Swapping side chains on a minibinder for a Terrabacter DUF306 protein

The starting design is a helical minibinder of 91 residues: MKKEKKELIEKLLDEFEKELKKGKYKEIYAELIKEVLKNFKDPKTADKIIRLIFRFIIAVEKKPENPEYAKSAKAIIREIRKVLEEEEKKQ

Its target is a DUF306 domain-containing protein from an unclassified Terrabacter: MPDAVVPGELEGTWRSLDQGSAEVLYTFRPDGRFERAEVMMQSRSSGTFEFDIGTKGVVDVTGPTLTLTPQGGVQTLHDPDSPSGSYDGRPLDDLSKETYRWSREGENLVLVGRFGAVTYEPMTQEAPR

Binder helix 2 lies across the target's strands, over M40, F49, F51 and L77. Helix 3 runs from the target's acidic D93 and D94 past E38 to S21, and helix 4 meets the target loop bearing R114 and F115. Every structure here is computed, and every binding outcome is inferred from those models, not measured.

1. What does A to H at position 30 do, where the binder's alanine rests on target F49? Predicted affinity is lower, and the starting design remains the current lead. The histidine keeps that contact and hydrogen bonds to target Q42 and R44, so the contacts alone do not explain the drop.

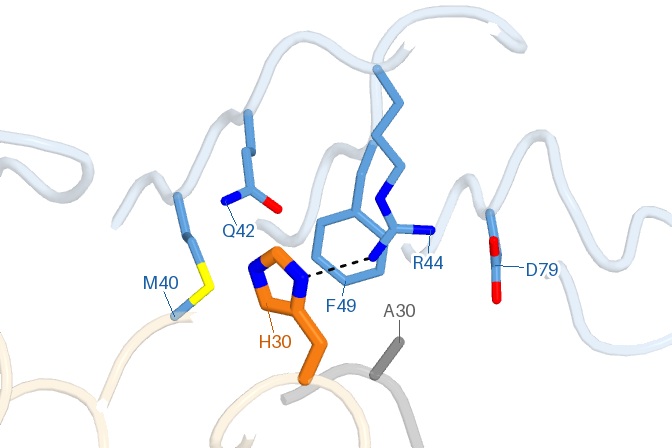
A to H at position 30, with the old side chain gray, the new one orange, and target residues including Q42, R44 and F49 blue. In every panel, a dashed line is a polar contact in that particular model; the text counts only contacts that most of the models share.

2. In helix 3, K44 touches target D93 and D94, while A46 grazes target R90. What comes of K to Y at position 44 with A to D at position 46? The pair gives much lower predicted affinity. D46 forms a salt bridge with target R90, but Y44 touches only target D94. Removing a positive charge and adding a negative one beside an acidic loop may be costly, though neither swap is tested alone.

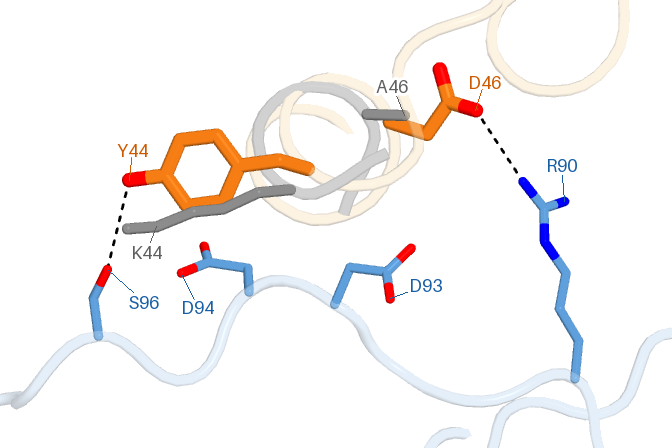
K to Y at position 44 and A to D at position 46, beside target R90, D93 and D94.

3. What if A to H at position 30 comes with Y to F at position 29, whose tyrosine lies against target M40, F49 and F51? Predicted affinity is higher, and this becomes the current lead. F29 keeps the same neighbours, while H30 now sits against target L77 and hydrogen bonds to target D79 and the backbone of G85. Only the missing hydroxyl separates this design from step 1. Phenylalanine probably suits the nonpolar patch better, and may let the histidine settle differently.

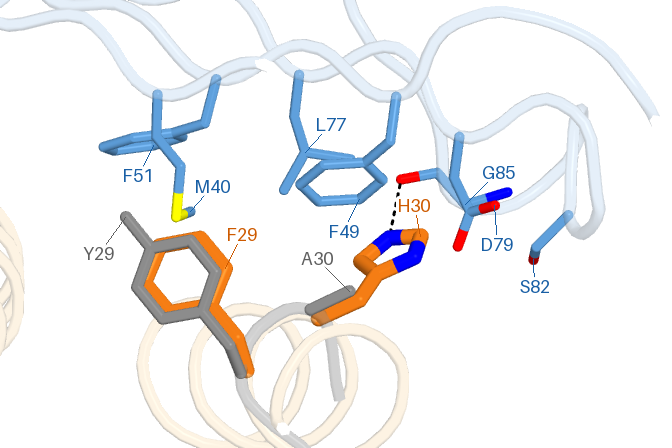
Y to F at position 29 and A to H at position 30, with target M40, F49, F51, L77, D79 and G85.

4. Binder R51 makes salt bridges with target E38 and E98, and binder I76 leans on target F115. How do R to S at position 51 and I to V at position 76 fare? Predicted affinity falls sharply. V76 still reaches target F115, but S51 has no lasting partner, which points to the lost salt bridges as the likelier cause.

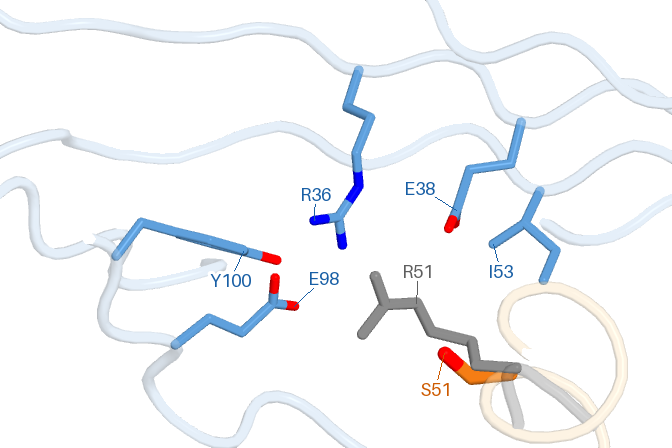
R to S at position 51, facing target R36, E38, I53 and E98.

5. What follows from Y to P at position 25, where the tyrosine hydrogen bonds to target S21 and lies along M40 and Q42? Predicted affinity is higher, so the proline joins the current lead. It only brushes target Q42, while binder F54 gains a contact with target V24. Proline often fits the start of a helix, which may help here, but the contacts offer no clear explanation.

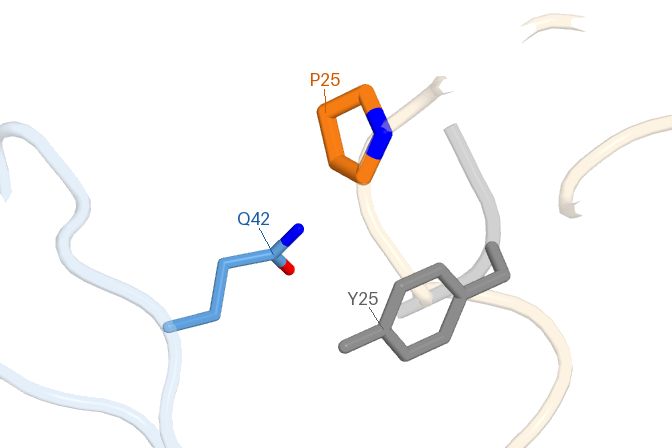
Y to P at position 25 near target Q42, with the old binder laid onto the new pose.

6. Binder K26 touches target M40, and its backbone hydrogen bonds to target Q42. Does reversing the charge, K to E at position 26, matter? Predicted affinity is essentially unchanged, and the swap is not kept. E26 meets target Q42 and F49 and forms a salt bridge with R44, perhaps just making up for the contacts it gives up.

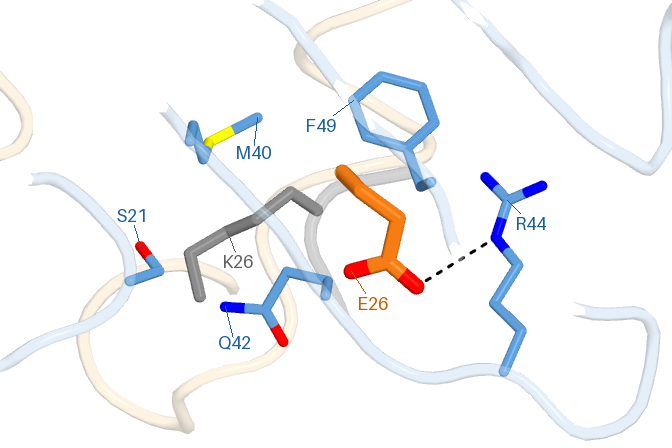
K to E at position 26, among target M40, Q42, R44 and F49.

7. With P25 skimming target Q42 and K26 still on target M40, what about P to Y at position 25 plus K to N at position 26? Higher predicted affinity makes this the current lead. Y25 again touches target S21, M40 and Q42, and N26 hydrogen bonds to target Q42 and R44 while resting on F49. The asparagine is the only difference from step 3, so it earns the gain over that design. A short, neutral amide seems well matched to these polar neighbours.

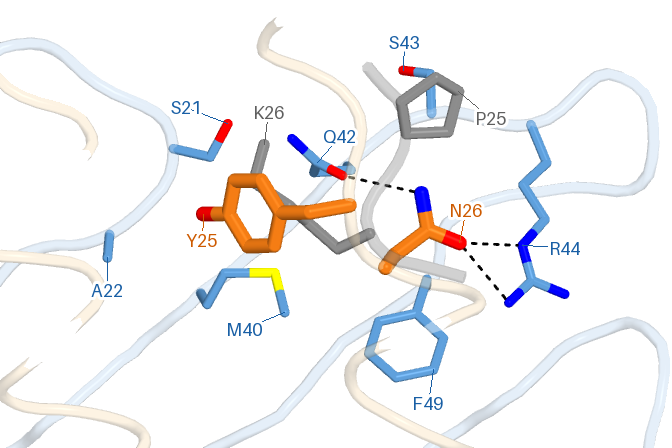
P to Y at position 25 and K to N at position 26, with target S21, M40, Q42, R44 and F49.

8. What does K to L at position 24 bring, in a binder loop just within reach of target Q42, S43 and R44? Predicted affinity stays about level, and the lysine stays too. The leucine settles against target Q42, but this rim position probably contributes little with either side chain.

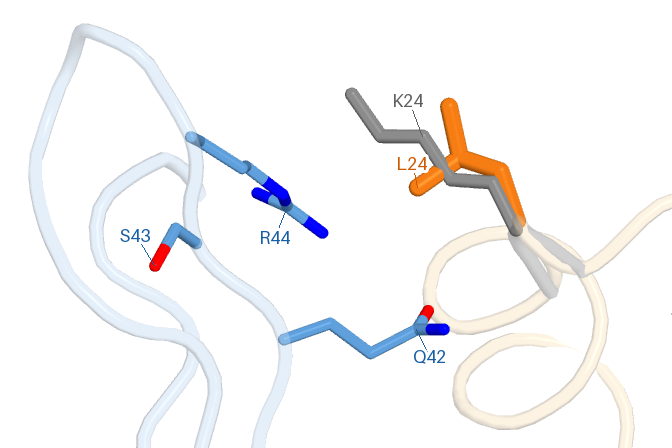
K to L at position 24, next to target Q42, S43 and R44.

9. Binder N26 hydrogen bonds to target Q42 and R44, and binder I58 touches target A22. What happens with N to M at position 26 and I to V at position 58? Together they lower predicted affinity. M26 lies against target M40, Q42 and F49 without the hydrogen bonds, and the shorter V58 hardly reaches target A22. Either loss could be responsible.

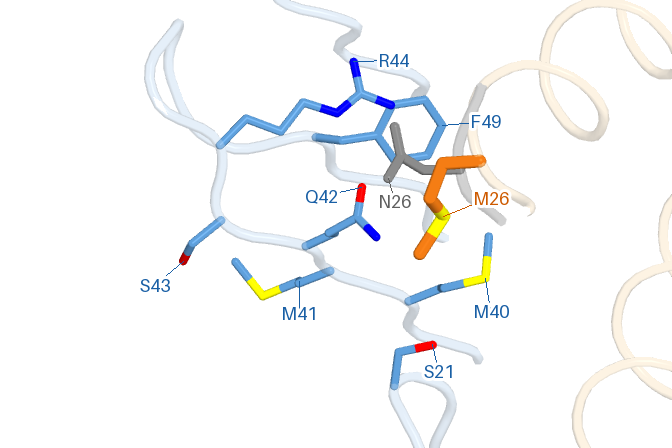
N to M at position 26, with target M40, Q42, R44 and F49.

10. How does the design take L to V at position 52, where the leucine rests against target F115? Predicted affinity is much lower, and the binder can no longer be placed reliably, leaving no new contacts to read. Valine is shorter and less suited to a helix, so it may weaken both the contact and helix 3 itself.

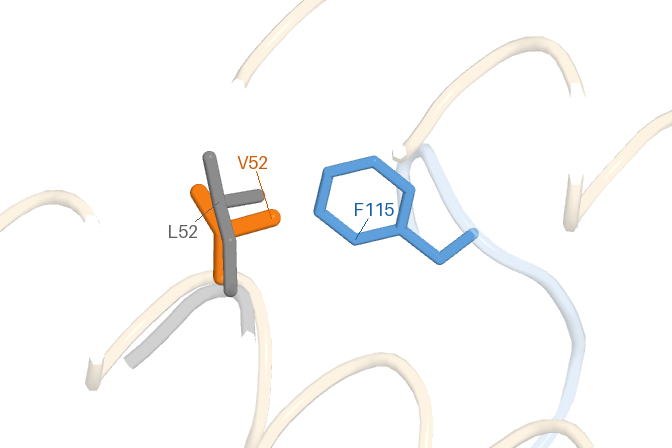
L to V at position 52, beside target F115.

11. Binder Y69 makes glancing contact with target D18 and A117. What is the effect of Y to V at position 69? Predicted affinity comes out lower. The valine makes no consistent contact with the target. So faint a lost contact explains little, and the ring may instead help support the binder's helices.

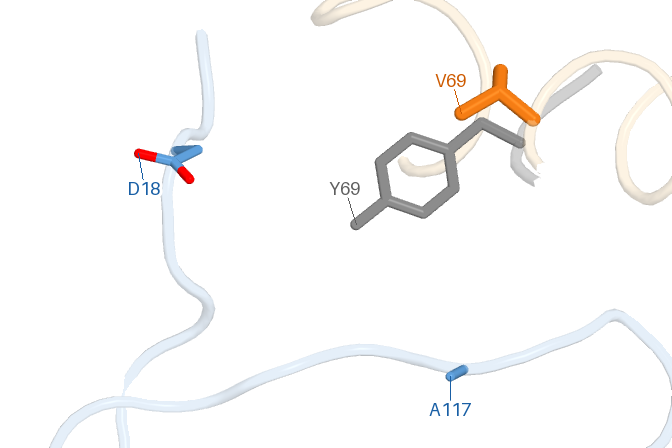
Y to V at position 69, near target D18 and A117.

12. Binder H30 hydrogen bonds to target D79 and G85, and binder I33 touches target L77 and Y87. Where do H to L at position 30 and I to V at position 33 take the design? They take it to much lower predicted affinity. L30 remains against target L77 and D79 but cannot make those hydrogen bonds, and V33 loses target Y87. Both changes plausibly loosen the hold of helix 2.

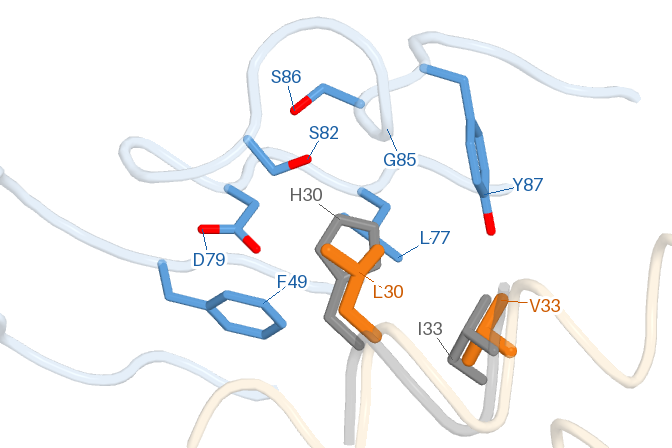
H to L at position 30 and I to V at position 33, with target L77, D79, G85 and Y87.

13. Binder F54 covers target A22, E38, V39 and F51, while Y69 sits at the fringe by target D18 and A117. What about F to G at position 54 with Y to F at position 69? Predicted affinity drops steeply, and no dependable arrangement of the complex emerges. Glycine is the likelier cause, since it removes a central ring and tends to destabilize helices, but the swaps are not separated.

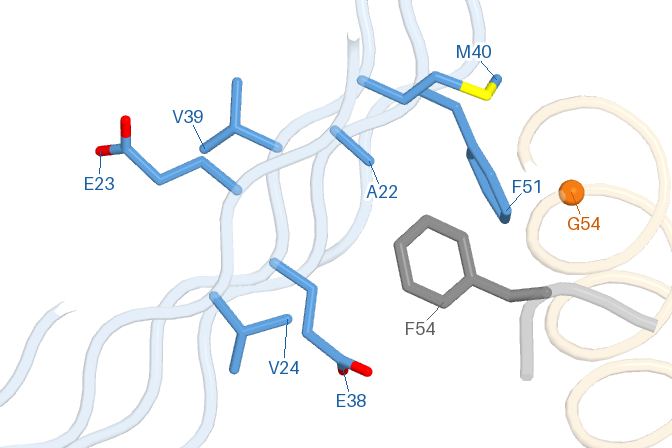
F to G at position 54, over target A22, E38, V39 and F51.

14. Binder R51 pairs with target E38 and E98, and binder E61 hydrogen bonds to target S21. How do R to D at position 51 and E to G at position 61 turn out? Predicted affinity is far lower, with the binder's placement uncertain. Aspartate would probably repel the target's glutamates, and glycine has no side chain to offer its serine, so both may contribute.

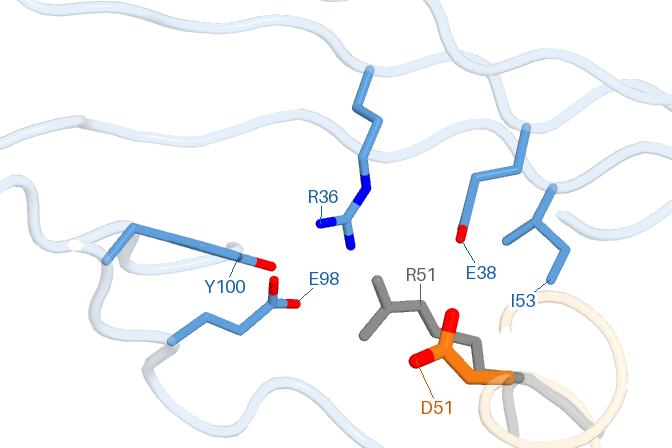
R to D at position 51, with target R36, E38 and E98.

15. On helix 4, I76 and E79 both touch target F115, and E79 forms a salt bridge with target R114. What do I to M at position 76 and E to Y at position 79 change? Predicted affinity hardly moves, and the current lead stands. Both new residues meet target F115, and Y79 lies against target R114. Binder K48 gains a salt bridge with target D94 while binder R55 loses target F115, so gains and losses may cancel.

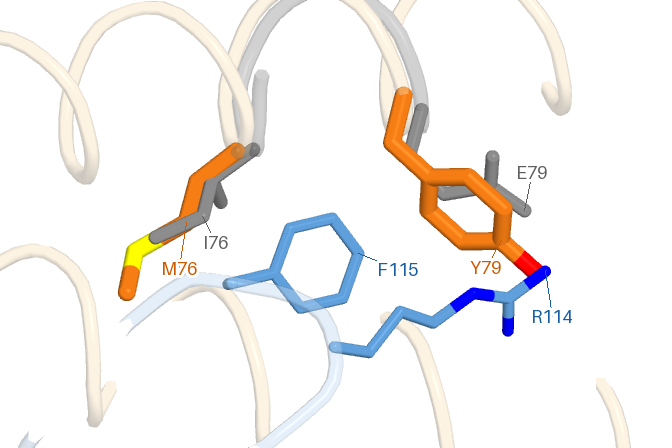
I to M at position 76 and E to Y at position 79, by target R114 and F115.

16. Binder R55 hydrogen bonds to the backbone of target F115, a residue that binder A75 also touches. What results from R to K at position 55 with A to L at position 75? The result is lower predicted affinity. L75 keeps its contact, but K55 only skims target Y100 and F115. Lysine may lack the reach for that hydrogen bond, or the bulkier leucine may crowd the loop.

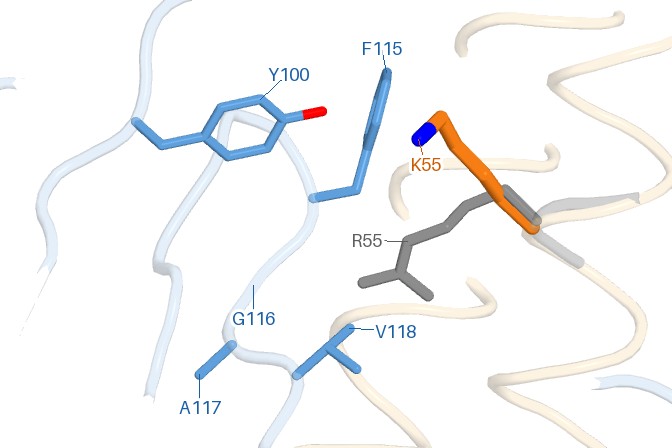
R to K at position 55, near target Y100 and F115.

17. With K44 on target D93 and D94, and R51 bridging target E38 and E98, how do K to L at position 44 and R to A at position 51 fare? Predicted affinity is much lower. L44 retains only target D94, and A51 makes no steady contact. Each swap removes a positive charge facing acidic residues, which probably accounts for the fall, though their shares are unknown.

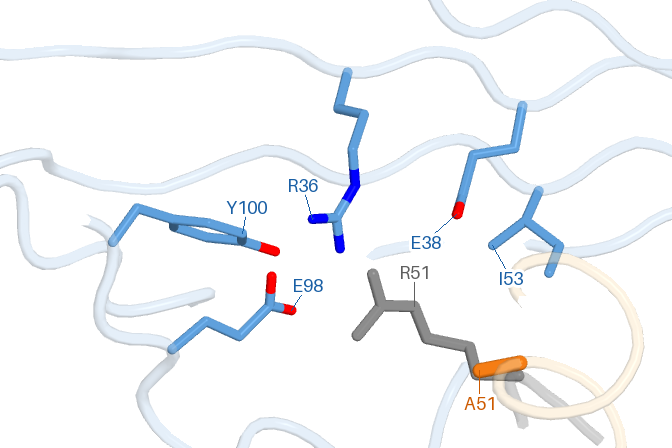
R to A at position 51, opposite target E38, I53 and E98.

18. Binder P43 touches target D93, and H30 hydrogen bonds to target D79 and G85. What if P to A at position 43 accompanies H to L at position 30? Predicted affinity is lower. A43 preserves its contact, whereas L30 again gives up the hydrogen bonds. That loss, shared with step 12, is the likely reason, though leucine is never tried alone.

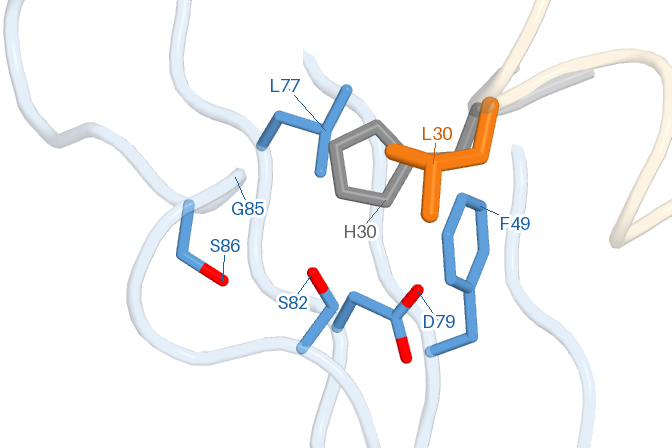
H to L at position 30, with target F49, L77, D79 and G85.

The best design overall is the one from step 7: MKKEKKELIEKLLDEFEKELKKGKYNEIFHELIKEVLKNFKDPKTADKIIRLIFRFIIAVEKKPENPEYAKSAKAIIREIRKVLEEEEKKQ

It carries K to N at position 26, Y to F at position 29 and A to H at position 30. Its predicted affinity is much higher than the starting design's, and its interface is modelled with confidence.

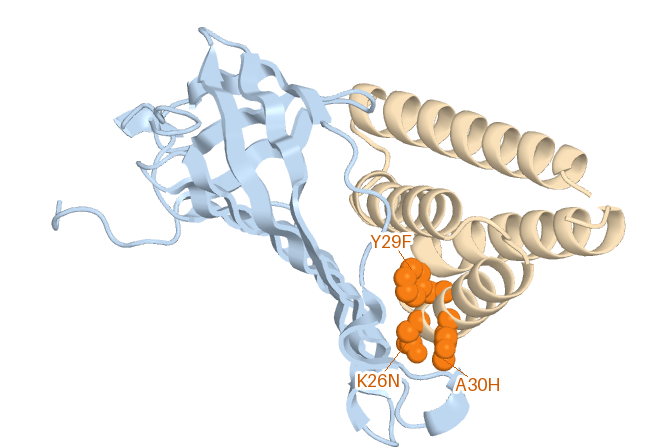
The final complex, with the target pale blue, the binder pale orange and the side chains that differ from the start as orange spheres.

What does this target want from a binder? Along helix 2, the predictions favor a nonpolar ring flanked by hydrogen-bonding side chains: F29 on target M40, F49 and F51, N26 toward target Q42 and R44, and H30 toward target D79 and G85. The histidine appears in improved designs only alongside F29.

Along helix 3, they favor keeping a long positive side chain at position 51 for target E38 and E98, leucine at 52 and arginine at 55 for target F115, and an aromatic ring at 54 over the strands. Of these, only position 52 is tested alone. Positions 24, 76 and 79 appear more tolerant.

The predictions argue against removing positive charge or adding negative charge opposite the target's acidic residues, and against replacing N26 or H30 with nonpolar side chains. They also discourage trimming larger residues to valine, since every design that does so, at position 33, 52, 58, 69 or 76, has lower predicted affinity.